# A helical minibinder against a phage virion morphogenesis protein

We begin with a minibinder of 81 residues in three helices, sitting against a phage virion morphogenesis protein.

The target sequence, possibly one domain of the protein: MKVEIDADFSDAIARFDSLPEAVGEKLRWAAFRGVSLLREEIKIQAPRHHKRHYFYSKGSRNADGSKRRYDFEPGDLRRSVFAFYDKSDSVDGRRAVYQVGWRDREGNRGRYEGGVLRAVPYGYMVHNGVRRKNGKSIAPRPFLSRALKIQGAKMEAVMLDAVLEVVRGRISD

The starting design: MLEKVDELEAIYRLAMSGRIDEREMERRFDEVERRFREELARRPRGDDGDSEEELALFLILIGTLLSLYRREERRRRRRRQ

The two are predicted to dock like this:
Amino acid sequence: MKVEIDADFSDAIARFDSLPEAVGEKLRWAAFRGVSLLREEIKIQAPRHHKRHYFYSKGSRNADGSKRRYDFEPGDLRRSVFAFYDKSDSVDGRRAVYQVGWRDREGNRGRYEGGVLRAVPYGYMVHNGVRRKNGKSIAPRPFLSRALKIQGAKMEAVMLDAVLEVVRGRISD
Amino acid sequence: MLEKVDELEAIYRLAMSGRIDEREMERRFDEVERRFREELARRPRGDDGDSEEELALFLILIGTLLSLYRREERRRRRRRQ
Repeated sequence: MKVEIDADFSDAIARFDSLPEAVGEKLRWAAFRGVSLLREEIKIQAPRHHKRHYFYSKGSRNADGSKRRYDFEPGDLRRSVFAFYDKSDSVDGRRAVYQVGWRDREGNRGRYEGGVLRAVPYGYMVHNGVRRKNGKSIAPRPFLSRALKIQGAKMEAVMLDAVLEVVRGRISD
Repeated sequence: MLEKVDELEAIYRLAMSGRIDEREMERRFDEVERRFREELARRPRGDDGDSEEELALFLILIGTLLSLYRREERRRRRRRQ
């Protein structure tokens, strides 16, 4: 599950026919500094289990017909949190779009600083909860939504400070 | 040039604190932009590329401040309702 963070400079860019490429890259970098704050808060809010846990596959089976078991360690959900630049929704030099969330499938998409992301398919169940007729329900722990509520305004302030830093560093006295 | 960046930030802070409204903020941004463009036009020839980049960054800052102001105003309206 993921949320879209949209650092949209379109109001500013409407005053140009074109934007120098170097300016666009600096703005993309400034936007990422704000996104990084949100990514770190999501990691803080992500629930941690006190011990190892597991779940069984829905469709995949072992050779003997039993359900396949997937084992997870404390902090695997935190390690699955990512932020990445969404190239398909971004417009170079005009709009920087980032996706922030947790990885629930294998792949290189959504790499985070310092390593390869752990995929955790149970993150949806943690965030949204599970209602079960014949077993224990799982109450929602909406850590992504909570992180956005806590850090939304500060993320914007960090983005502004980064833009100001870029602007002040390039404008002549 | 840099003092005009400081002027934009000061105008934005006035608007965010409620001391001026959005229309007045935009009017003041336009006036600072006009003065910024006039100062660029007086600059010695030979650095046209640098002037283009500086103008682009200045206009992007104006747009960023407008966008952040409008997002905050939307939040304030929702909280009052």

The binder's third helix lays L57, I60, L61 and L65 along a hydrophobic surface that includes target V23, L27, L160 and V167. Its first helix meets the target's C-terminal end, where binder D6 and E9 form salt bridges with target R168.

Every structure and change in binding we discuss comes from a computational model, and none is measured. Each step starts from the best design so far, and positions always refer to the binder.

## The start of helix 3 and the target's tail

We first try A to P at position 56, where alanine rests on target F16. In predicted binding, this leaves the binder about on par with the starting design. Proline keeps that contact, and is probably tolerated because it sits early in the helix. We stay with alanine.

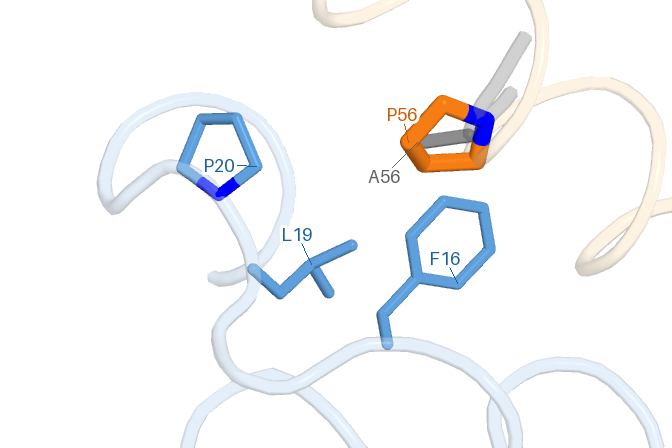
A to P at position 56 near target F16, L19 and P20, with the old side chain gray, the new one orange and target residues blue. Dashes in these pictures mark polar contacts in a single prediction; a bond that most other predictions lack is treated as absent in the text.

Next is L to D at position 2, where leucine lies against target R168, I171 and D173. Predicted binding after this mutation is weaker. Aspartate hydrogen bonds to target S172, but likely pays for the lost packing and for bringing negative charge near D173.

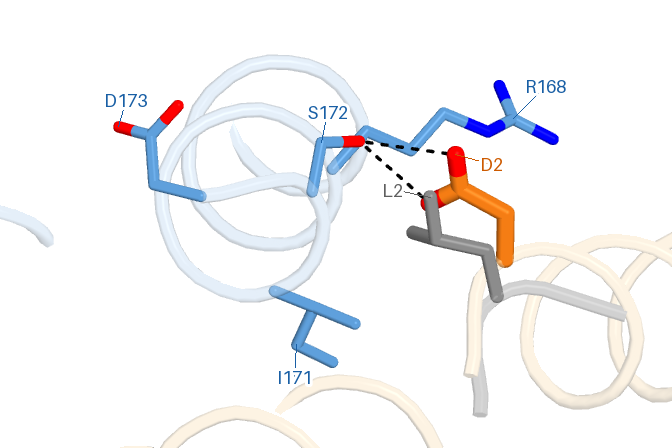
L to D at position 2, with target R168, I171, S172 and D173.

Now we combine F to H at position 36, E to Y at 53 and L to A at 55. The phenylalanine touches target I171, the glutamate meets V23 and pairs with R170, and the leucine grazes F16. The set appears detrimental to modelled binding. Tyrosine lies against target A22, V23 and R170, while the other two make no lasting contact. Losing either the salt bridge or the aromatic packing could be responsible.

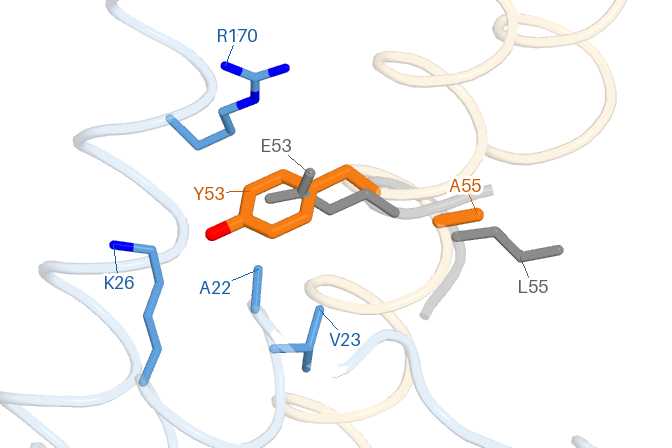
E to Y at position 53 and L to A at 55, with target A22, V23, K26 and R170.

Take E to R at position 53 alone, replacing that same partner of target V23 and R170. The prediction makes this binder inferior to the best design so far. Arginine finds no stable contact, plausibly because target R170 repels it.

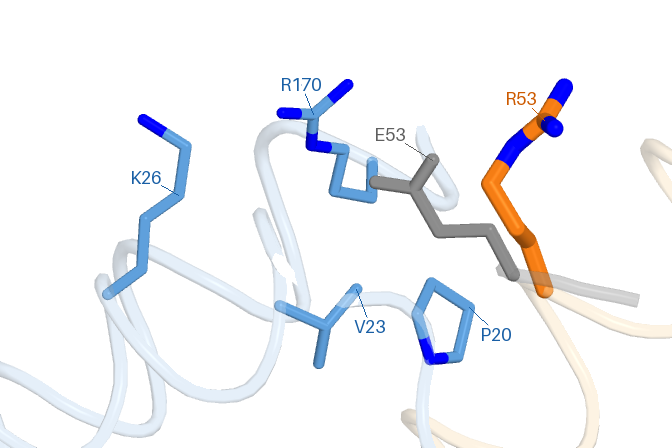
E to R at position 53, with target P20, V23, K26 and R170.

## Along the face of helix 3

This step pairs G to H at position 63 with L to V at 68. Glycine only skims target D11 and A12, while leucine contacts E156 and L160. Binding is computed to be stronger, and we carry both forward. Histidine hydrogen bonds to the backbone of target D8 and nestles against F9 and A12, while valine retains E156. Filling the space beside glycine is an attractive explanation, though the step doesn't separate the mutations.

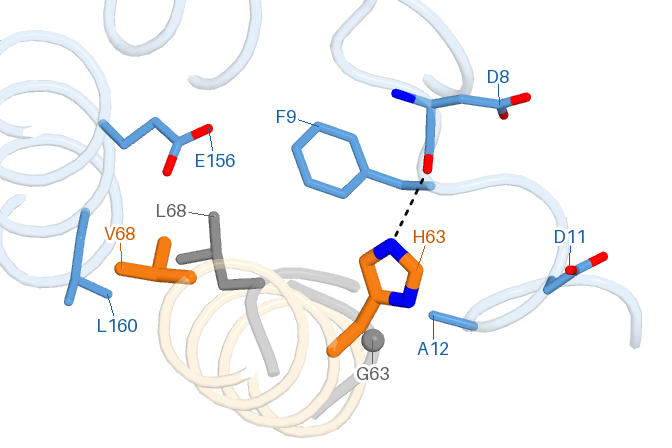
G to H at position 63 and L to V at 68, with target D8, F9, D11, A12, E156 and L160.

What about L to F at position 61, where leucine sits against target L164 and V167? In the model, this appears severely detrimental to binding. No reliable bound arrangement emerges, so we can only suspect that the ring is too bulky here.

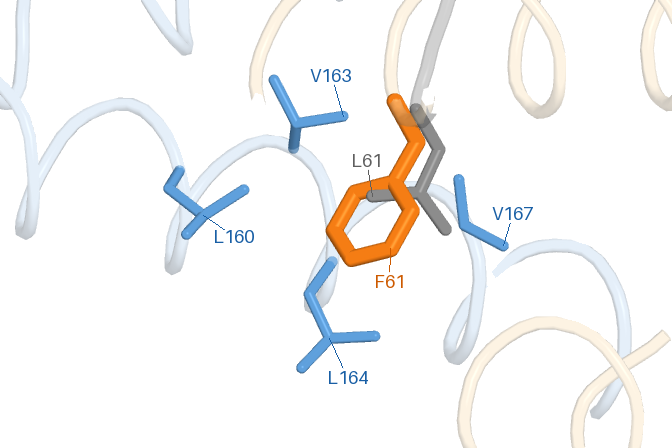
L to F at position 61, with target L160, V163, L164 and V167.

We turn to E to M at position 53 with E to D at 72. The first glutamate now touches target P20 and V23 and pairs with R170; the second brushes A153. The binder is expected to be roughly level with the best design so far, and we keep neither. Methionine contacts target P20, V23 and R170, perhaps making up for the salt bridge through packing. The aspartate has no steady partner.

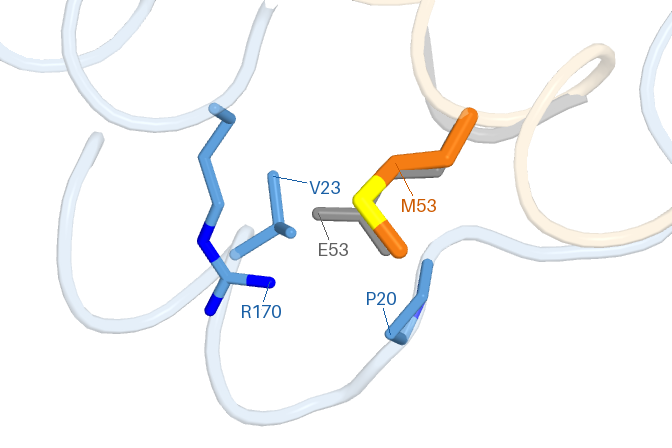
E to M at position 53, with target P20, V23 and R170.

Next come E to F at position 54, I to V at 60 and T to W at 64. Glutamate touches target I171 and hydrogen bonds to S172, isoleucine meets F9, I13 and L27, and threonine meets L160. Predicted binding is about the same, so none is kept. Phenylalanine covers target R170 and I171, valine loses I13, and tryptophan reaches A7, F9, M159 and V163. Gains and losses may cancel.

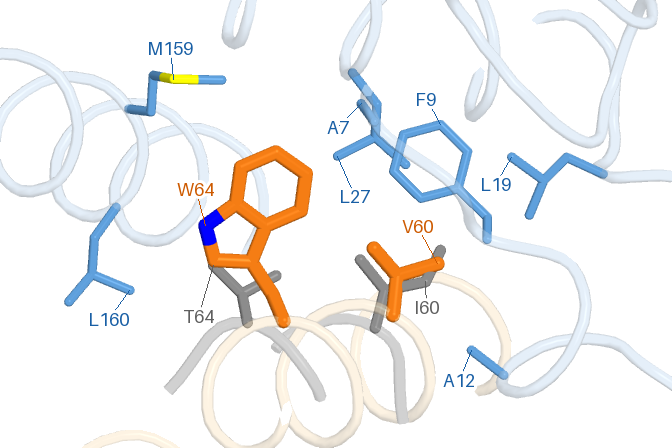
I to V at position 60 and T to W at 64, with target A7, F9, A12, L19, L27, M159 and L160.

Consider R to G at position 71, where arginine leans on target E156 and forms a salt bridge with it. The mutation appears beneficial to computed binding, and we keep it. Glycine hardly reaches E156, so the contacts don't explain the gain.

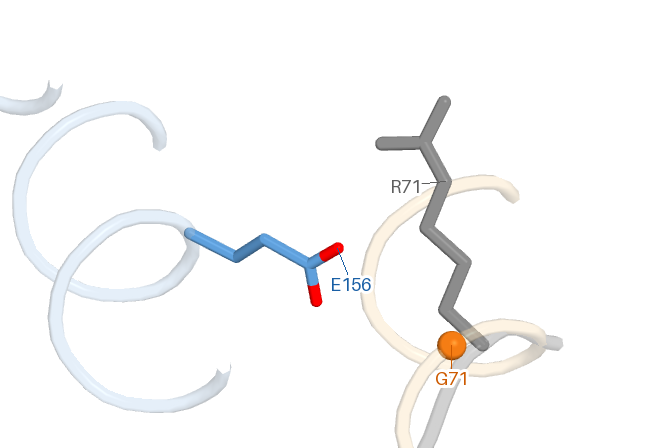
R to G at position 71, with target E156.

Now we make E to T at position 33, A to P at 56 and L to A at 61. The glutamate has no steady partner at this point, alanine touches target F16, and leucine touches L164 and V167. The binder is predicted to be superior to the best design so far, and all three go forward. Proline spreads across target I13, F16 and L19, the new alanine keeps V167, and threonine stays out of contact. Binder E9 takes up packing against target L164. Since proline alone changed little earlier, the smaller residue at 61 may let the helix settle differently, but nothing isolates that effect.

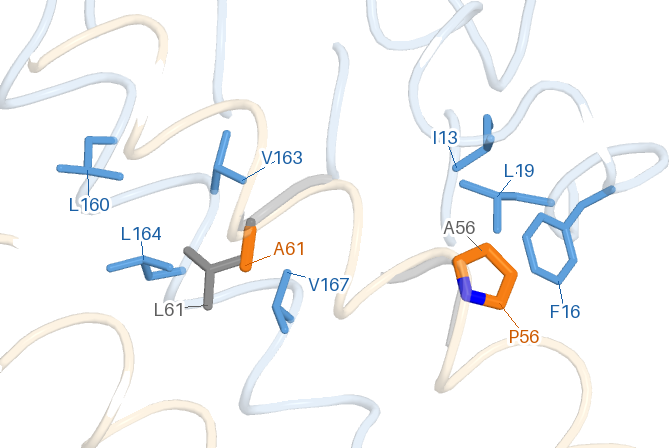
A to P at position 56 and L to A at 61, with target I13, F16, L19, L160, V163, L164 and V167.

Here we try E to W at position 53, I to Q at 60 and H to N at 63. Glutamate engages target P20 and R170, isoleucine F9 and I13, and histidine D8, F9 and A12. Modelled binding afterward is much weaker. Tryptophan finds target F16, S18, L19 and P20, but the salt bridge goes, glutamine keeps only F9, and asparagine loses the backbone hydrogen bond. A polar group in the hydrophobic site at 60 may be part of the cost.

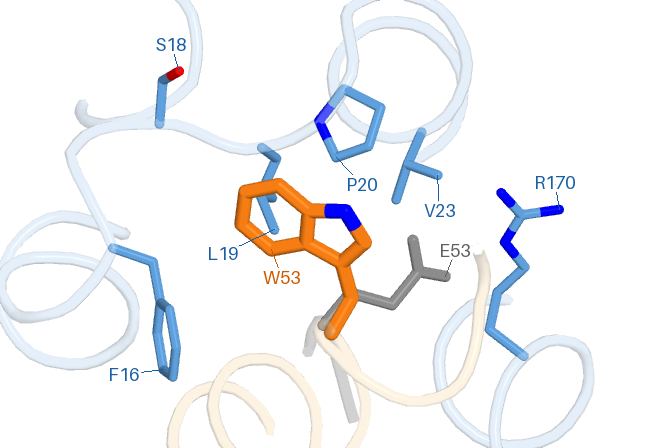
E to W at position 53, with target F16, S18, L19, P20, V23 and R170.

## Helix 1 and the target's C-terminal stretch

We move to L to R at position 2, replacing the leucine against target R168, I171 and D173. This appears largely inconsequential for predicted binding, so leucine stays. Arginine still lies along target R168 and I171, hydrogen bonds to their backbone and forms a salt bridge with D173. Its long chain probably substitutes for leucine, while the polar bonds may only repay the cost of displacing water.

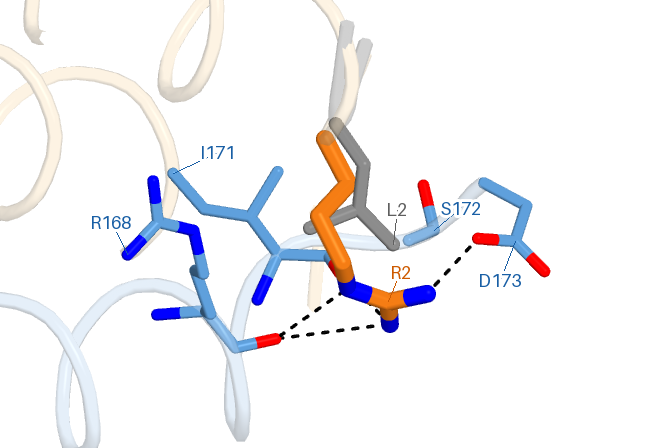
L to R at position 2, with target R168, I171, S172 and D173.

This step joins V to E at position 5 with H to K at 63. Valine touches target R168, and histidine holds D8, F9 and A12. The computation makes this binder far inferior to the best design so far. It adopts a different pose, with glutamate at target F32, R33 and S36, and lysine without a stable partner. Losing the histidine's anchorage may contribute, as may the new charge at 5.

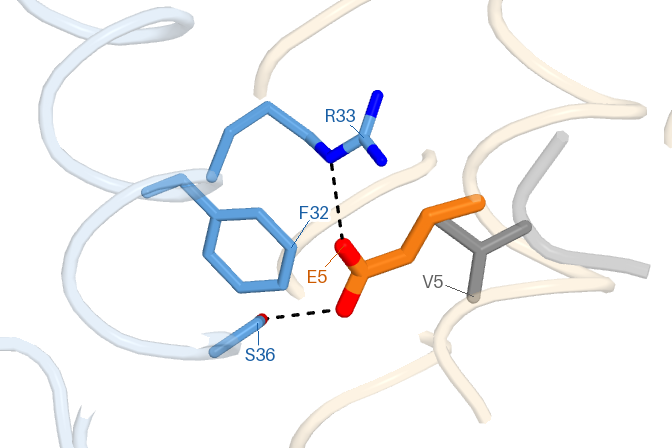
V to E at position 5, with target F32, R33 and S36 and the old binder laid onto the new pose.

Now take S to N at position 51, E to M at 54 and G to R at 71. Serine has no lasting contact, glutamate touches target I171 and hydrogen bonds to S172, and glycine grazes E156. Predicted binding afterward is weaker. Asparagine stays out of contact, methionine meets target I171 and S172 without the hydrogen bonds, and arginine rests on E156. Those lost bonds may matter, as may undoing the earlier gain at 71.

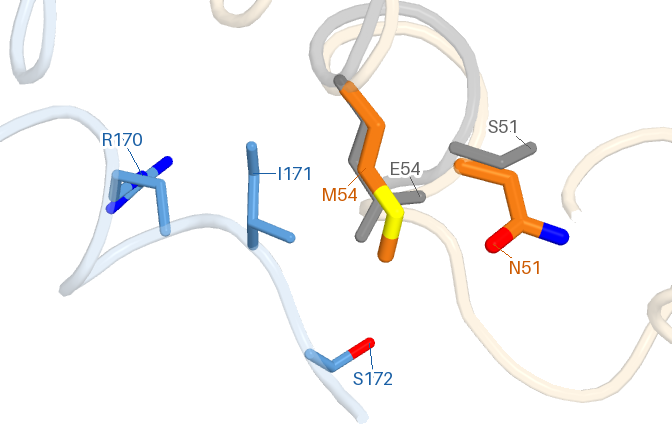
E to M at position 54 and S to N at 51, with target R170, I171 and S172.

Next are L to K at position 2, Y to R at 12 and R to K at 75. Leucine sits on the target's tail, tyrosine on target L160, and arginine touches A153 while pairing with E156. The combination appears strongly detrimental to computed binding. The model cannot place this binder with confidence, leaving no contacts to read. A charge beside hydrophobic L160 is one possible cause.

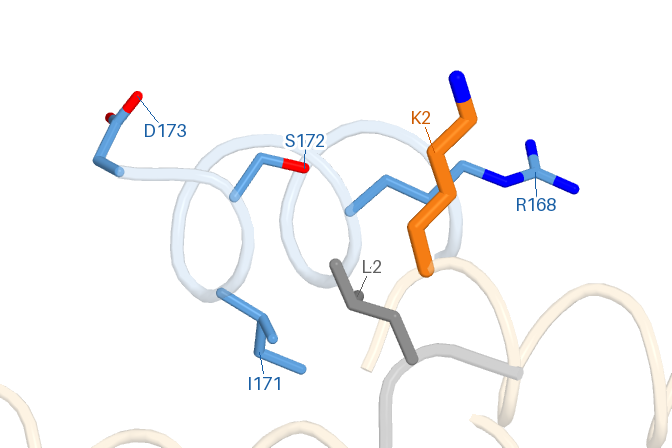
L to K at position 2, with target R168, I171, S172 and D173.

We then try Y to F at position 12, E to F at 54 and H to N at 63. Tyrosine meets target L160, glutamate I171 and S172, and histidine D8, F9 and A12. This binder is expected to fall below the best design so far. The ring at 12 keeps target L160, and the one at 54 covers I171 and S172 without hydrogen bonding. Asparagine retains target D8 and A12 but loses F9. The losses at 54 and 63 seem the likelier causes.

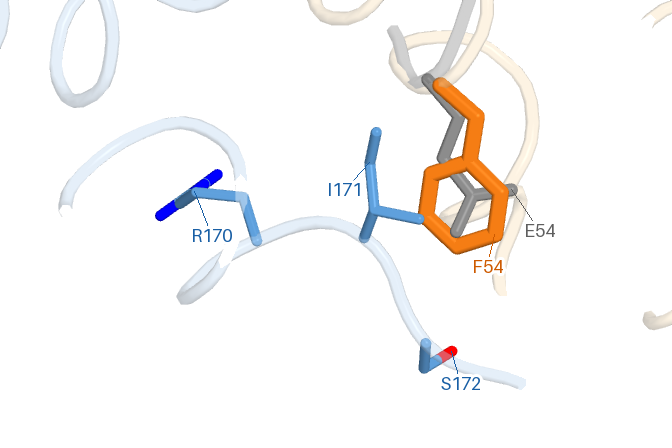
E to F at position 54, with target R170, I171 and S172.

## The hydrophobic center of the interface

Consider I to A at position 60, where isoleucine sits against target F9 and I13. Binding after this single mutation is predicted to be far weaker. No dependable complex emerges, which suggests that alanine is too small to fill this hydrophobic site.

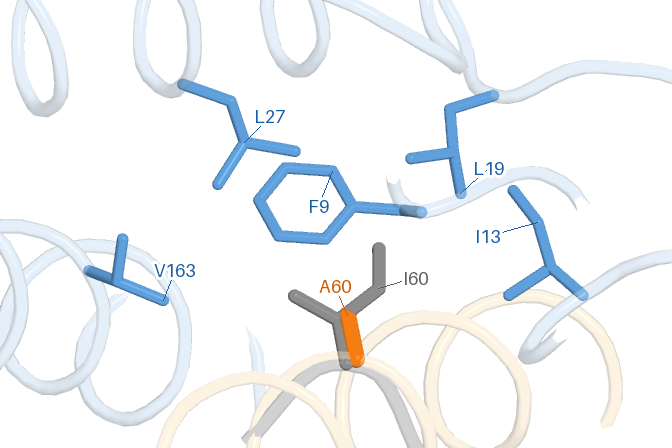
I to A at position 60, laid onto the earlier design's pose, with target F9, I13, L19, L27 and V163.

Now we combine L to E at position 2, L to I at 57 and A to L at 61. The first leucine lies on the target's tail, the second on target V23, V167 and R170, and alanine on V167. The set appears highly detrimental to modelled binding. Glutamate has no steady contact and isoleucine loses target R170, while leucine regains target L164 as binder E9 loses it. The acid at 2 is a suspect, given the earlier aspartate, but any of the three could contribute.

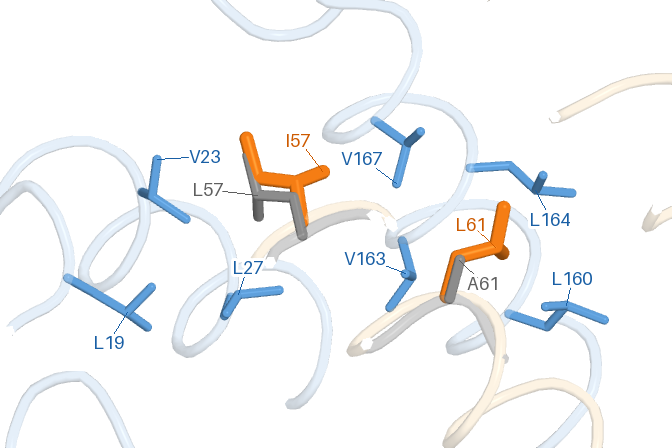
L to I at position 57 and A to L at 61, with target L19, V23, L27, L160, V163, L164 and V167.

## The interface as a whole

The best design overall carries T33, P56, A61, H63, V68 and G71. It is predicted to bind far better than the starting design, with a confidently modelled interface.

Its sequence: MLEKVDELEAIYRLAMSGRIDEREMERRFDEVTRRFREELARRPRGDDGDSEEELPLFLIAIHTLLSVYRGEERRRRRRRQ

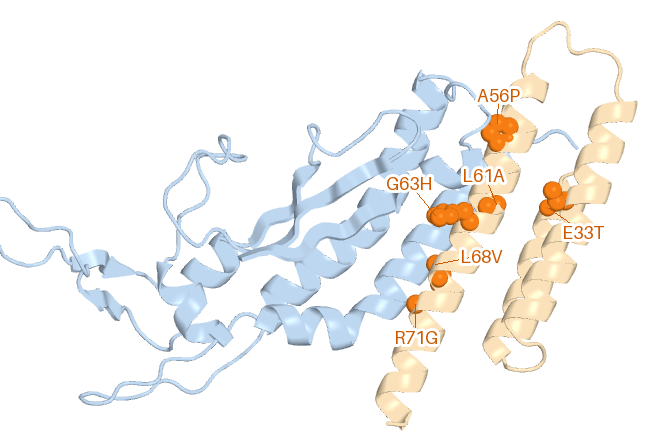
The whole final complex, with the target pale blue, the binder pale orange and side chains that differ from the start as orange spheres.

So what does this target want? The predictions favor a closely fitted hydrophobic face on helix 3. Position 60 needs a side chain like isoleucine against target F9 and I13, supported by leucine at 57. Histidine at 63 offers both packing and a backbone hydrogen bond. It is favored together with valine at 68, as proline at 56 is with alanine at 61, though none is shown to help alone. At 71, glycine is preferred to arginine.

Around the target's tail, the predictions favor leucine or arginine at 2, glutamate or perhaps methionine at 53 beside target R170, and a hydrogen-bonding glutamate at 54. They argue against an acid at 2, arginine at 53, a tiny or polar residue at 60, and a bulky ring at 61.